A tyrosine on a loop near the end of the target chain stood out in a site rich in leucines, where helices lay beside short strands. The target was a bacterial 2-dehydro-3-deoxy-phosphogluconate aldolase, possibly just one domain of it, and the binder was a nanobody. All structures and effects on binding described here came from computation, not experiment.

Target sequence: MNPIFEKITNLKIIPVIKIEKSNATVPLGEALIKGGMQAIEITYRTDAAEKVINIVRKRFPDILLGAGTILTIDQVKSAMNAGAQFLQQYLLLLLD

Starting nanobody: EVQLVESGGGLVQAGGSLRLSCVASGITLSNNQNAWYRQPPGNERDWVATIIRDLPFYADSVKGRFTVSRDNAKNTLYLQMNSLEPEDTATYYCWDYKHVIWGQGTLVTVSS

Co-folded model of the target and the binder:
């Protein structure tokens, strides 16, 4: 019982963000910081992901920034070059 | 205490090689996402290479010249750098995602 409550109080919640247009990034980032978020993950389900990652890295440098839904090696390079610090939800096919 | 310590930097002539090491203590590197970044003088920190499990990924600027690897028995991440160019001059940093920690960096200077 106590270990579960201690785990919950130390649990980091990482919102997974899908942004269709990059101009929504700064308002959303400001809202997330006000809400106490210390990390975010940007999904590669839209064409805006690379630009969003770069905006977050520059405007919110204290946020732990990740990229998710990574399907290709080019997306790995895109995310890392744009400023992502971790990857999530990647397919084993990237191993080729 | 959780710590990453880079070493192996130094001055090297263009065309030369260096091997950087990043020794982890207080954490276990296996199964983590680990990376090398570099910060050229007066510039932002750039991604160099990432290893996920045993699979390496490289920035285009270093592909074919650099090799990232991890020795789990020694809890050490490596970067073998070959065919070094003056543009590779930077402070090189080790990164561990799971524990959100950077090393202190090791300076590599490549002279022409």
């Amino acid at each position: 019982m106590n270990p579960i409550f201690e785990k919950i109080t130390n649990l980091k919640i990482i919102p997974v963000i899908k942004i269709e247009k990059s101009n929504a990034t700064v308002p959303l980032g400001e809202a997330l910081i006000k809400g106490g978020m210390q990390a975010i993950e940007i999904t590669y389900r839209t064409d805006a992901a690379e630009k969003v990652i770069n905006i977050v890295r520059k405007r919110f440098p204290d946020i732990l920034l990740g990229a998710g839904t990574i399907l290709t090696i080019d997306q790995v390079k895109s995310a890392m070059n744009a400023g992502a610090q971790f990857l999530q939800q990647y397919l084993l096919l990237l191993l080729d | 205490e959780v710590q990453l310590v880079e070493s192996g930097g130094g001055l090297v002539q263009a065309g030369g090689s260096l091997r950087l090491s990043c020794v982890a203590s207080g954490i276990t590197l296996s199964n983590n996402q680990n990376a090398w970044y570099r910060q050229p003088p007066g510039n932002e920190r750039d991604w160099v290479a990432t290893i996920i499990r045993d699979l390496p990924f490289y920035a285009d600027s270093v592909k074919g010249r650099f090799t990232v690897s991890r020795d789990n028995a020694k809890n050490t991440l490596y970067l073998q750098m070959n065919s070094l160019e003056p543009e590779d001059t930077a402070t090189y940093y080790c990164w561990d995602y799971k524990h959100v920690i950077w090393g202190q960096g090791t300076l590599v200077t490549v002279s022409s």

Residues are numbered sequentially along each chain, not by an antibody scheme, and all mutations were in the binder. That tyrosine, the target's Y90, met I52 of the binder's CDR2, while nearby L55 and F57 rested on target L95 and V76. The binder's Q33, Y37 and W95 hydrogen-bonded to the target backbone at L87, A84 and Q85, respectively. Its framework W47 lay against target K77, M80 and N81, and its E44 and D60 formed salt bridges with target R57 and K77.

The first candidate carried Q33K and T50L, and the predicted verdict was a severely impaired binder. Q33, in CDR1, had lain against target L87 as well as bonding to its backbone, while T50, in CDR2, had only grazed target M80. The variant could not be placed reliably. A charge beside a leucine may have been costly, but the two mutations could not be judged separately.

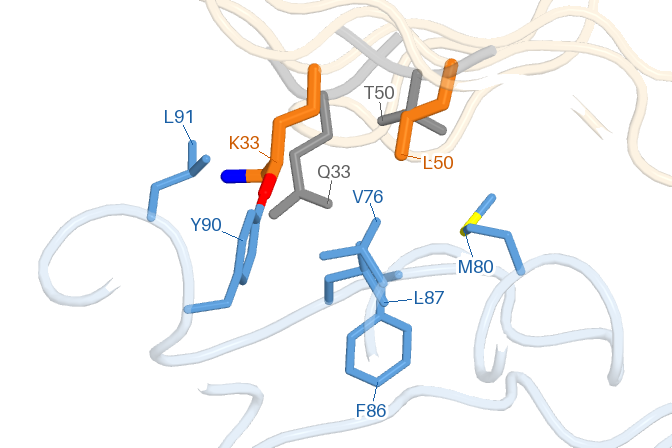
Q33K and T50L near target M80, F86 and L87, with old side chains in gray, new ones in orange and target residues in blue. Here and below, any dashes link polar atoms that lie close in one sampled model; some don't hold up in repeat predictions, and the text doesn't count them.

With L55I and Y97K, the binder was expected to bind much as before. Isoleucine kept the contact with target L95, which binder F57 now also reached. In CDR3, lysine lost the tyrosine's hydrogen bond to target Q88 but still lay against F86, presumably through its hydrocarbon stem. The starting sequence remained the best design so far.

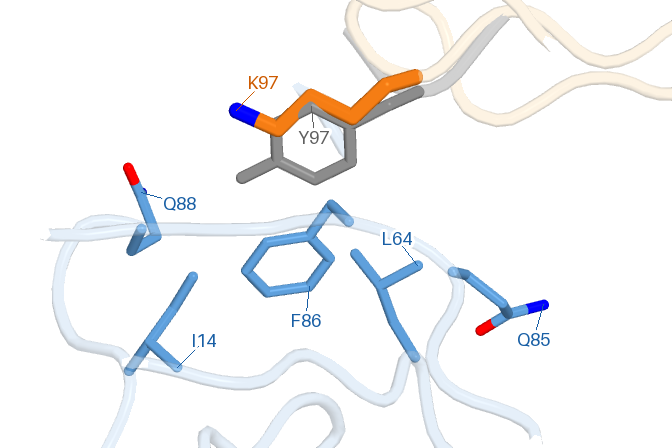
Y97K beside target F86 and Q88.

Next came A59Q with W95T, which tended to leave modelled binding alone. In CDR2, glutamine turned a glancing contact with target N81 into a hydrogen bond. In CDR3, the small threonine gave up the tryptophan's packing on target L64 and Q85 and its backbone bond. Gain and loss may have cancelled, and neither mutation was kept.

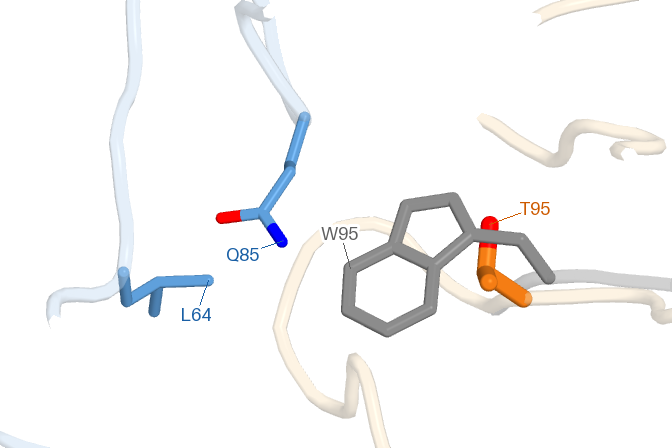
W95T near target L64 and Q85.

When I52K and Y97F were made, predicted recognition of the target deteriorated. Lysine put a charge where isoleucine had packed on target Y90, and phenylalanine lacked the hydroxyl for bonding to target Q88. No dependable pose emerged. Since an earlier candidate had tolerated losing the Q88 bond, suspicion fell more on I52K, though without proof.

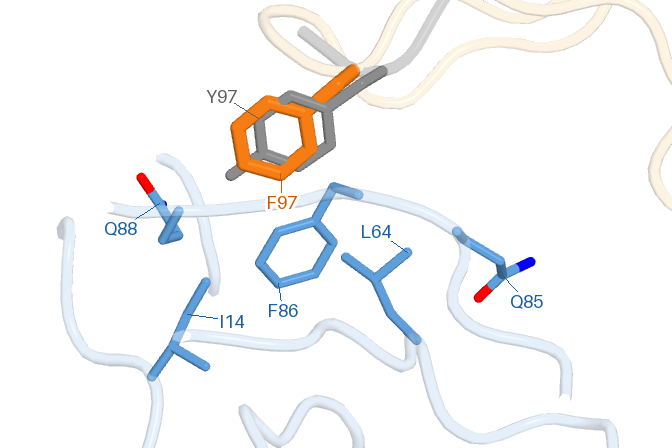
Y97F beside target F86 and Q88.

For F57Y with Y97N, the predicted outcome was a loss of affinity. The first added a hydroxyl to the ring that had rested on target V76, and the second left a short, polar side chain in place of the ring against target F86. Either could have disturbed nonpolar packing, but the pose was too uncertain to tell.

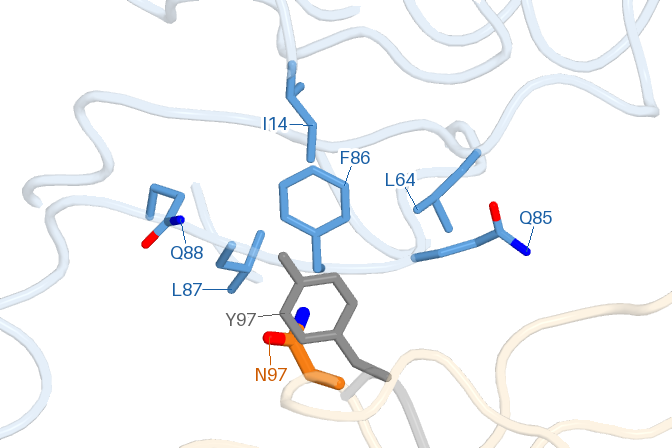
Y97N near target F86, L87 and Q88.

In the presence of Q33D and F57S, computed binding appeared greatly diminished, and the complex was poorly defined. Aspartate is shorter than glutamine and cannot ordinarily donate a hydrogen bond, so it may have failed to engage the backbone of target L87. Serine also removed the ring that had covered target V76.

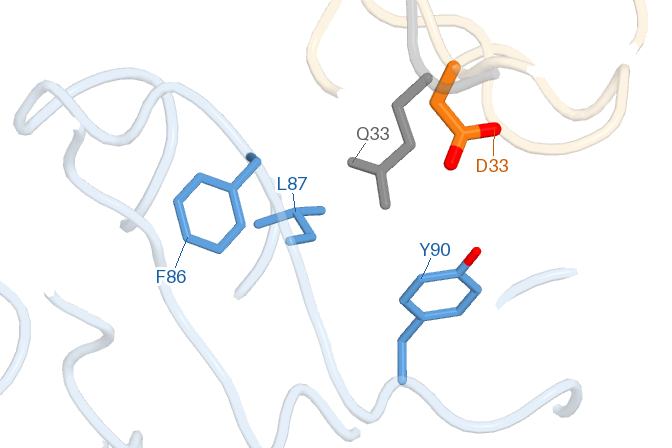
Q33D near target F86, L87 and Y90, with the variant laid onto the earlier design's pose.

The candidate bearing Y58F and Y97K was judged an equivalent binder in the predictions. CDR2 residue 58 lost its faint contact with target K77, while K97 both packed on target F86 and hydrogen-bonded to Q88, as the tyrosine had. The binder sat differently, however, so these contacts were not strictly comparable. The starting design was retained.

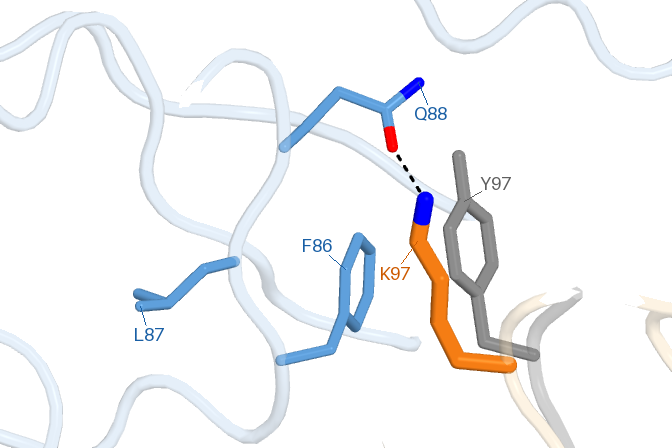
Y97K near target F86, L87 and Q88, with the old binder laid onto the new pose.

With Q33L and A59T, the binder was predicted to bind far less avidly. Leucine roughly matches glutamine in size but has no amide to bond with the backbone of target L87. Threonine replaced an alanine that had merely brushed target N81. No trustworthy pose was found, and the missing amide was the likelier, though unproven, cause.

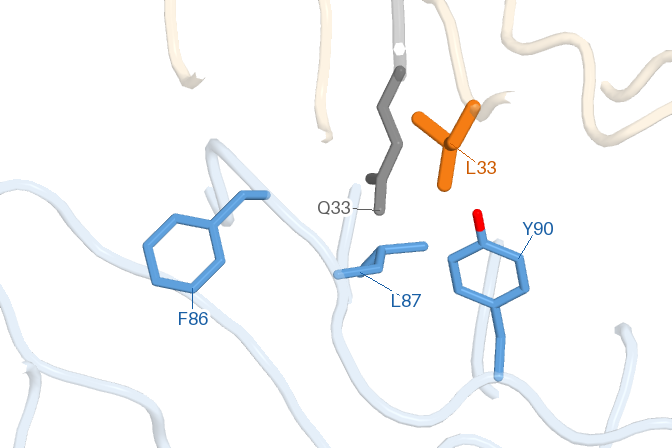
Q33L near target F86, L87 and Y90.

L55Q, taken alone, tended to leave predicted binding where it was and was not adopted. The polar glutamine only skimmed target L95, on which the leucine had packed. That hydrophobic contact at the end of the target chain therefore seemed to contribute little.

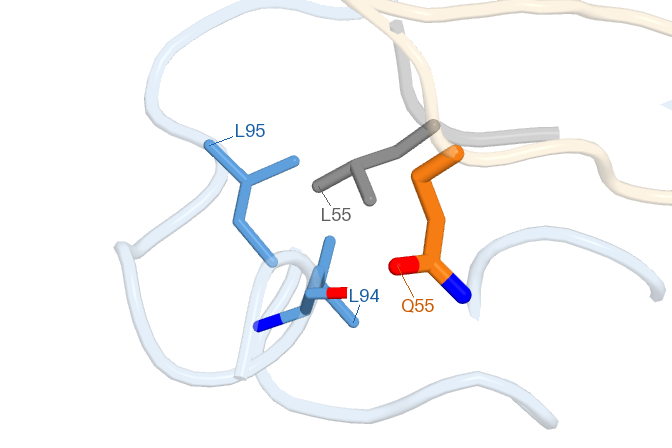
L55Q beside target L94 and L95.

When A59S was made, modelled recognition continued essentially unaltered. Serine, like alanine, made only passing contact with target N81, and its hydroxyl was probably too short to form the bond seen with glutamine. Alanine stayed.

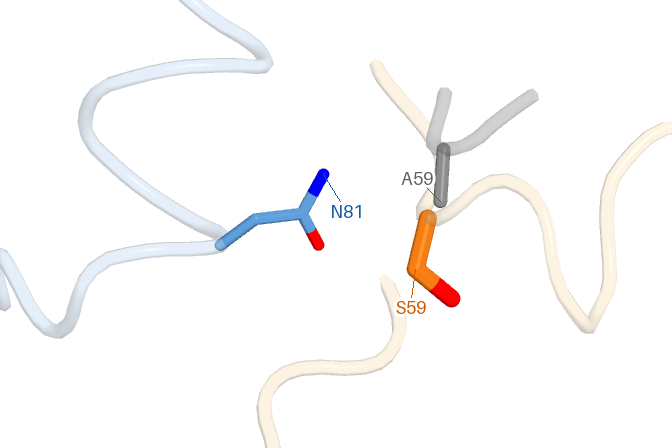
A59S beside target N81.

For L55D with F57W, the prediction was a large loss of affinity. Aspartate brought a negative charge to the position facing target L95, and tryptophan put a bulkier ring where phenylalanine had met target V76. An unpaired charge or crowding could have been responsible, but the model offered no reliable arrangement to inspect.

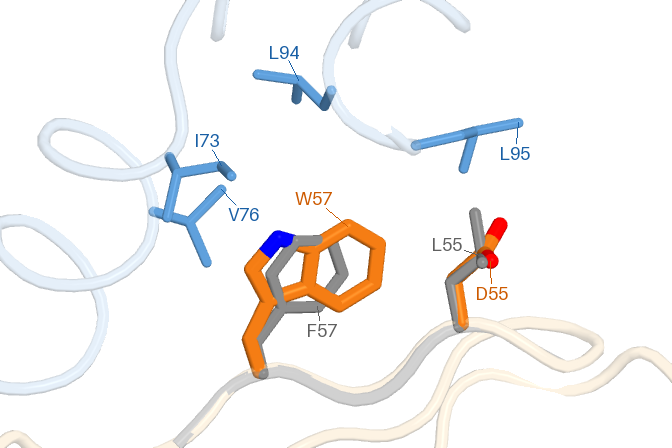
F57W and L55D near target I73, V76, L94 and L95, with the variant laid onto the earlier design's pose.

In the presence of Q33Y alone, predicted binding appeared sharply diminished, with no well-defined pose. Here the effect could be assigned to position 33. The rigid ring presumably could not reproduce the glutamine's fit and hydrogen bond at target L87. A need for an amide of just that reach would also fit the lysine, aspartate and leucine candidates.

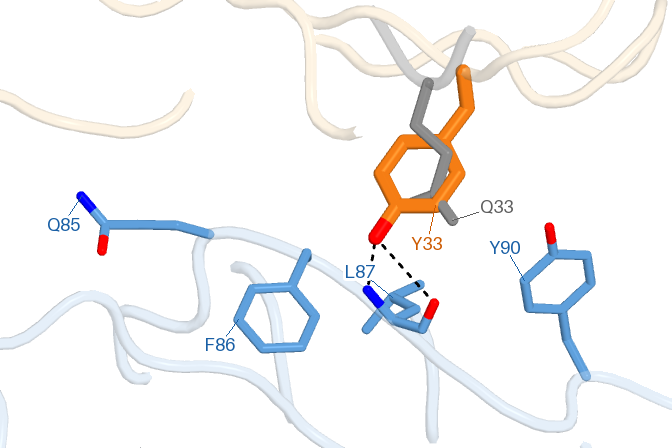
Q33Y near target Q85, F86, L87 and Y90.

The pair L55Y and Y58K drew the computed verdict of an equivalent binder and was set aside. Tyrosine left target L95 and only brushed D96, while K58 stayed at the fringe of target K77, as Y58 had. Both positions seemed peripheral enough in this design to accept quite different chemistry.

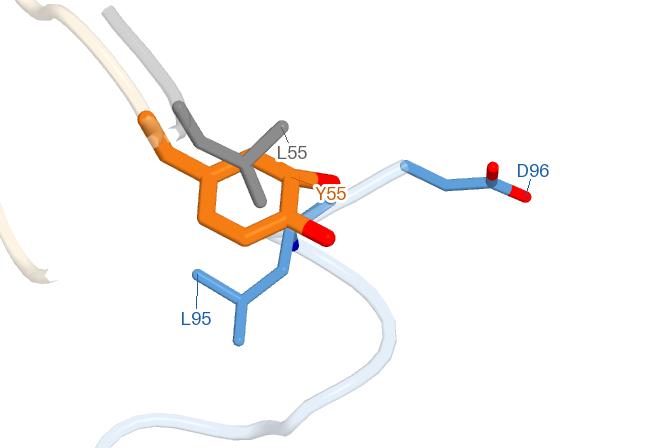
L55Y near target L95 and D96.

With T50I, the binder was expected to bind more avidly. Threonine had scarcely reached target M80, whereas isoleucine packed against it. Both branch at the beta carbon, so the mutation probably preserved local geometry while offering the methionine more hydrocarbon. Binder W47 also gained a hydrogen bond to target N81, and L55 now packed on target L94. This became the best design so far. The earlier T50L had come with Q33K and so said little about leucine here.

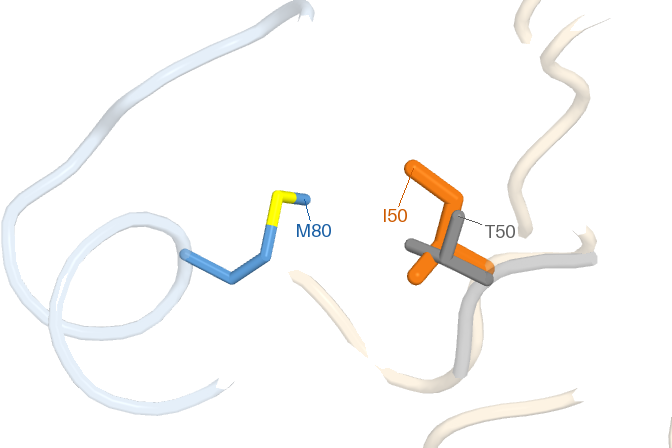
T50I beside target M80.

Q33S with L55R, made on this new background, worsened modelled binding greatly and left the pose unresolved. Serine was probably too short to keep the bond to the backbone of target L87, and arginine put a charge where leucine had met target L94. The result fitted the other substitutions at position 33, although the arginine may have contributed.

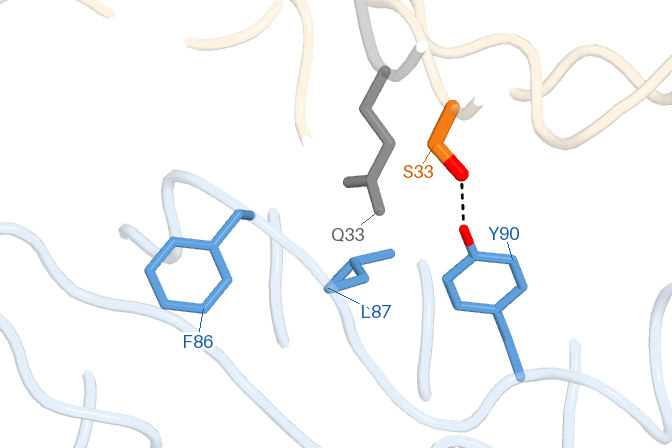
Q33S near target F86, L87 and Y90.

When R53Y was made in CDR2, predicted recognition stayed about the same. Arginine had lightly touched target L91, whereas tyrosine packed on target Y90 and L94. The contacts did not explain why this added packing brought no benefit, and the mutation was not carried forward.

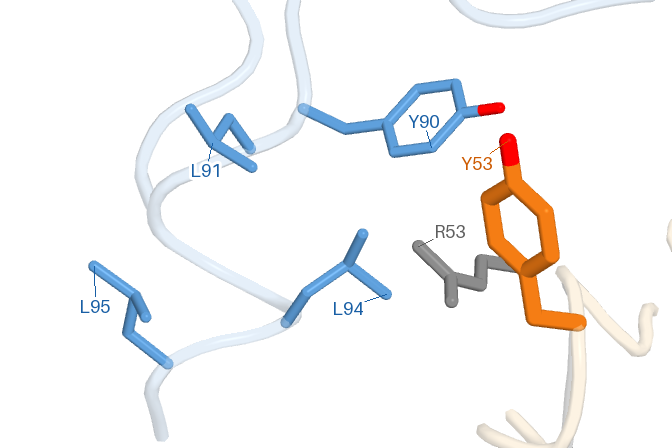
R53Y near target Y90, L91 and L94.

For I52L with R53I, the predicted outcome was a gain of affinity. L52 packed on target L87 and Y90, just as I52 had in the T50I design. I53 traded a slight contact with target L91 for slight ones with Y90 and L94, and binder L55 gained packing on target L93. The more hydrophobic loop may have settled better among these leucines, though neither mutation could be credited alone. Both joined T50I in the best design so far.

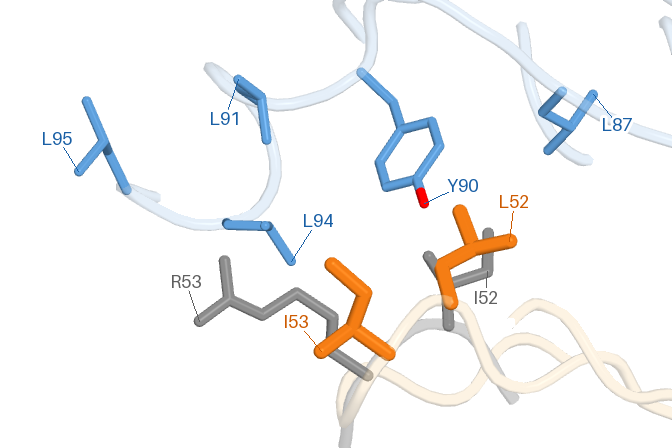
I52L and R53I near target L87, Y90, L91 and L94.

In the presence of N32E and Y97P, computed binding appeared enhanced, and both were kept. CDR1 residue 32 made no lasting target contact before or after. Proline still packed on target F86 but gave up the hydrogen bond to Q88. It may have stiffened CDR3 in a useful shape, but the contacts did not account for the gain or show which mutation produced it.

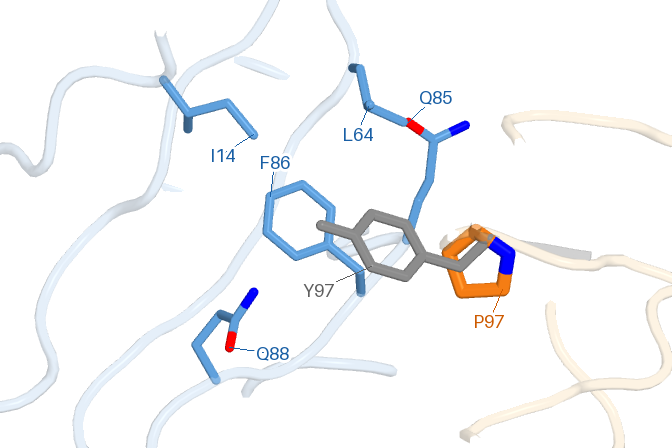
Y97P beside target F86 and Q88.

That candidate was the best overall. It carried N32E, T50I, I52L, R53I and Y97P, had a confidently modelled interface, and was predicted to bind far better than the starting nanobody.

Final sequence: EVQLVESGGGLVQAGGSLRLSCVASGITLSNEQNAWYRQPPGNERDWVAIILIDLPFYADSVKGRFTVSRDNAKNTLYLQMNSLEPEDTATYYCWDPKHVIWGQGTLVTVSS

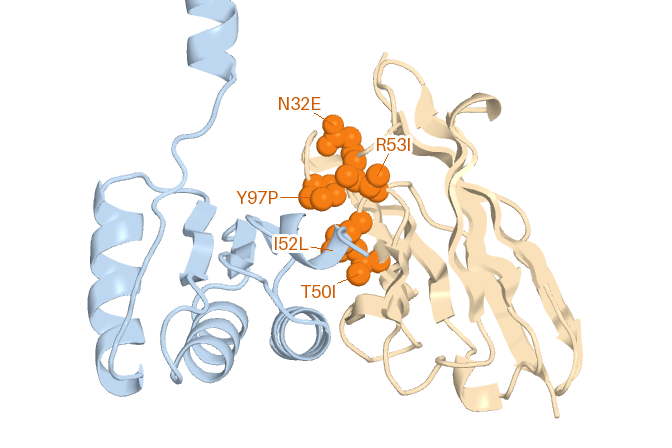
The whole final complex, with the target in pale blue, the binder in pale orange and side chains that differ from the start as orange spheres.

For this target, the predictions favored hydrophobic packing around a set of hydrogen bonds to its backbone. Glutamine was preferred at binder position 33, bonding to target L87 and, in the final design, resting on F86. Every candidate that replaced it fared far worse, although only tyrosine was tested alone. Binder Y37 and W95 supplied further backbone bonds at target A84 and Q85, though W95 could be lost without apparent cost when A59Q was present.

In CDR2, the predictions favored aliphatic side chains: I50 alongside framework W47 on target M80, L52 on target L87 and Y90, and I53 and L55 on the target's L93–L94 patch. Phenylalanine suited position 57, against target I73 and V76. Binder D60 kept its salt bridge with target K77, although binder K63 placed a like charge close by. Position 97 seemed to need a surface against target F86 more than a bond to Q88, and positions 58 and 59 appeared tolerant. Besides replacing Q33, the changes to avoid were charges at 52 or 55 and substitutions of F57, all of which accompanied predicted losses, though always alongside a second mutation.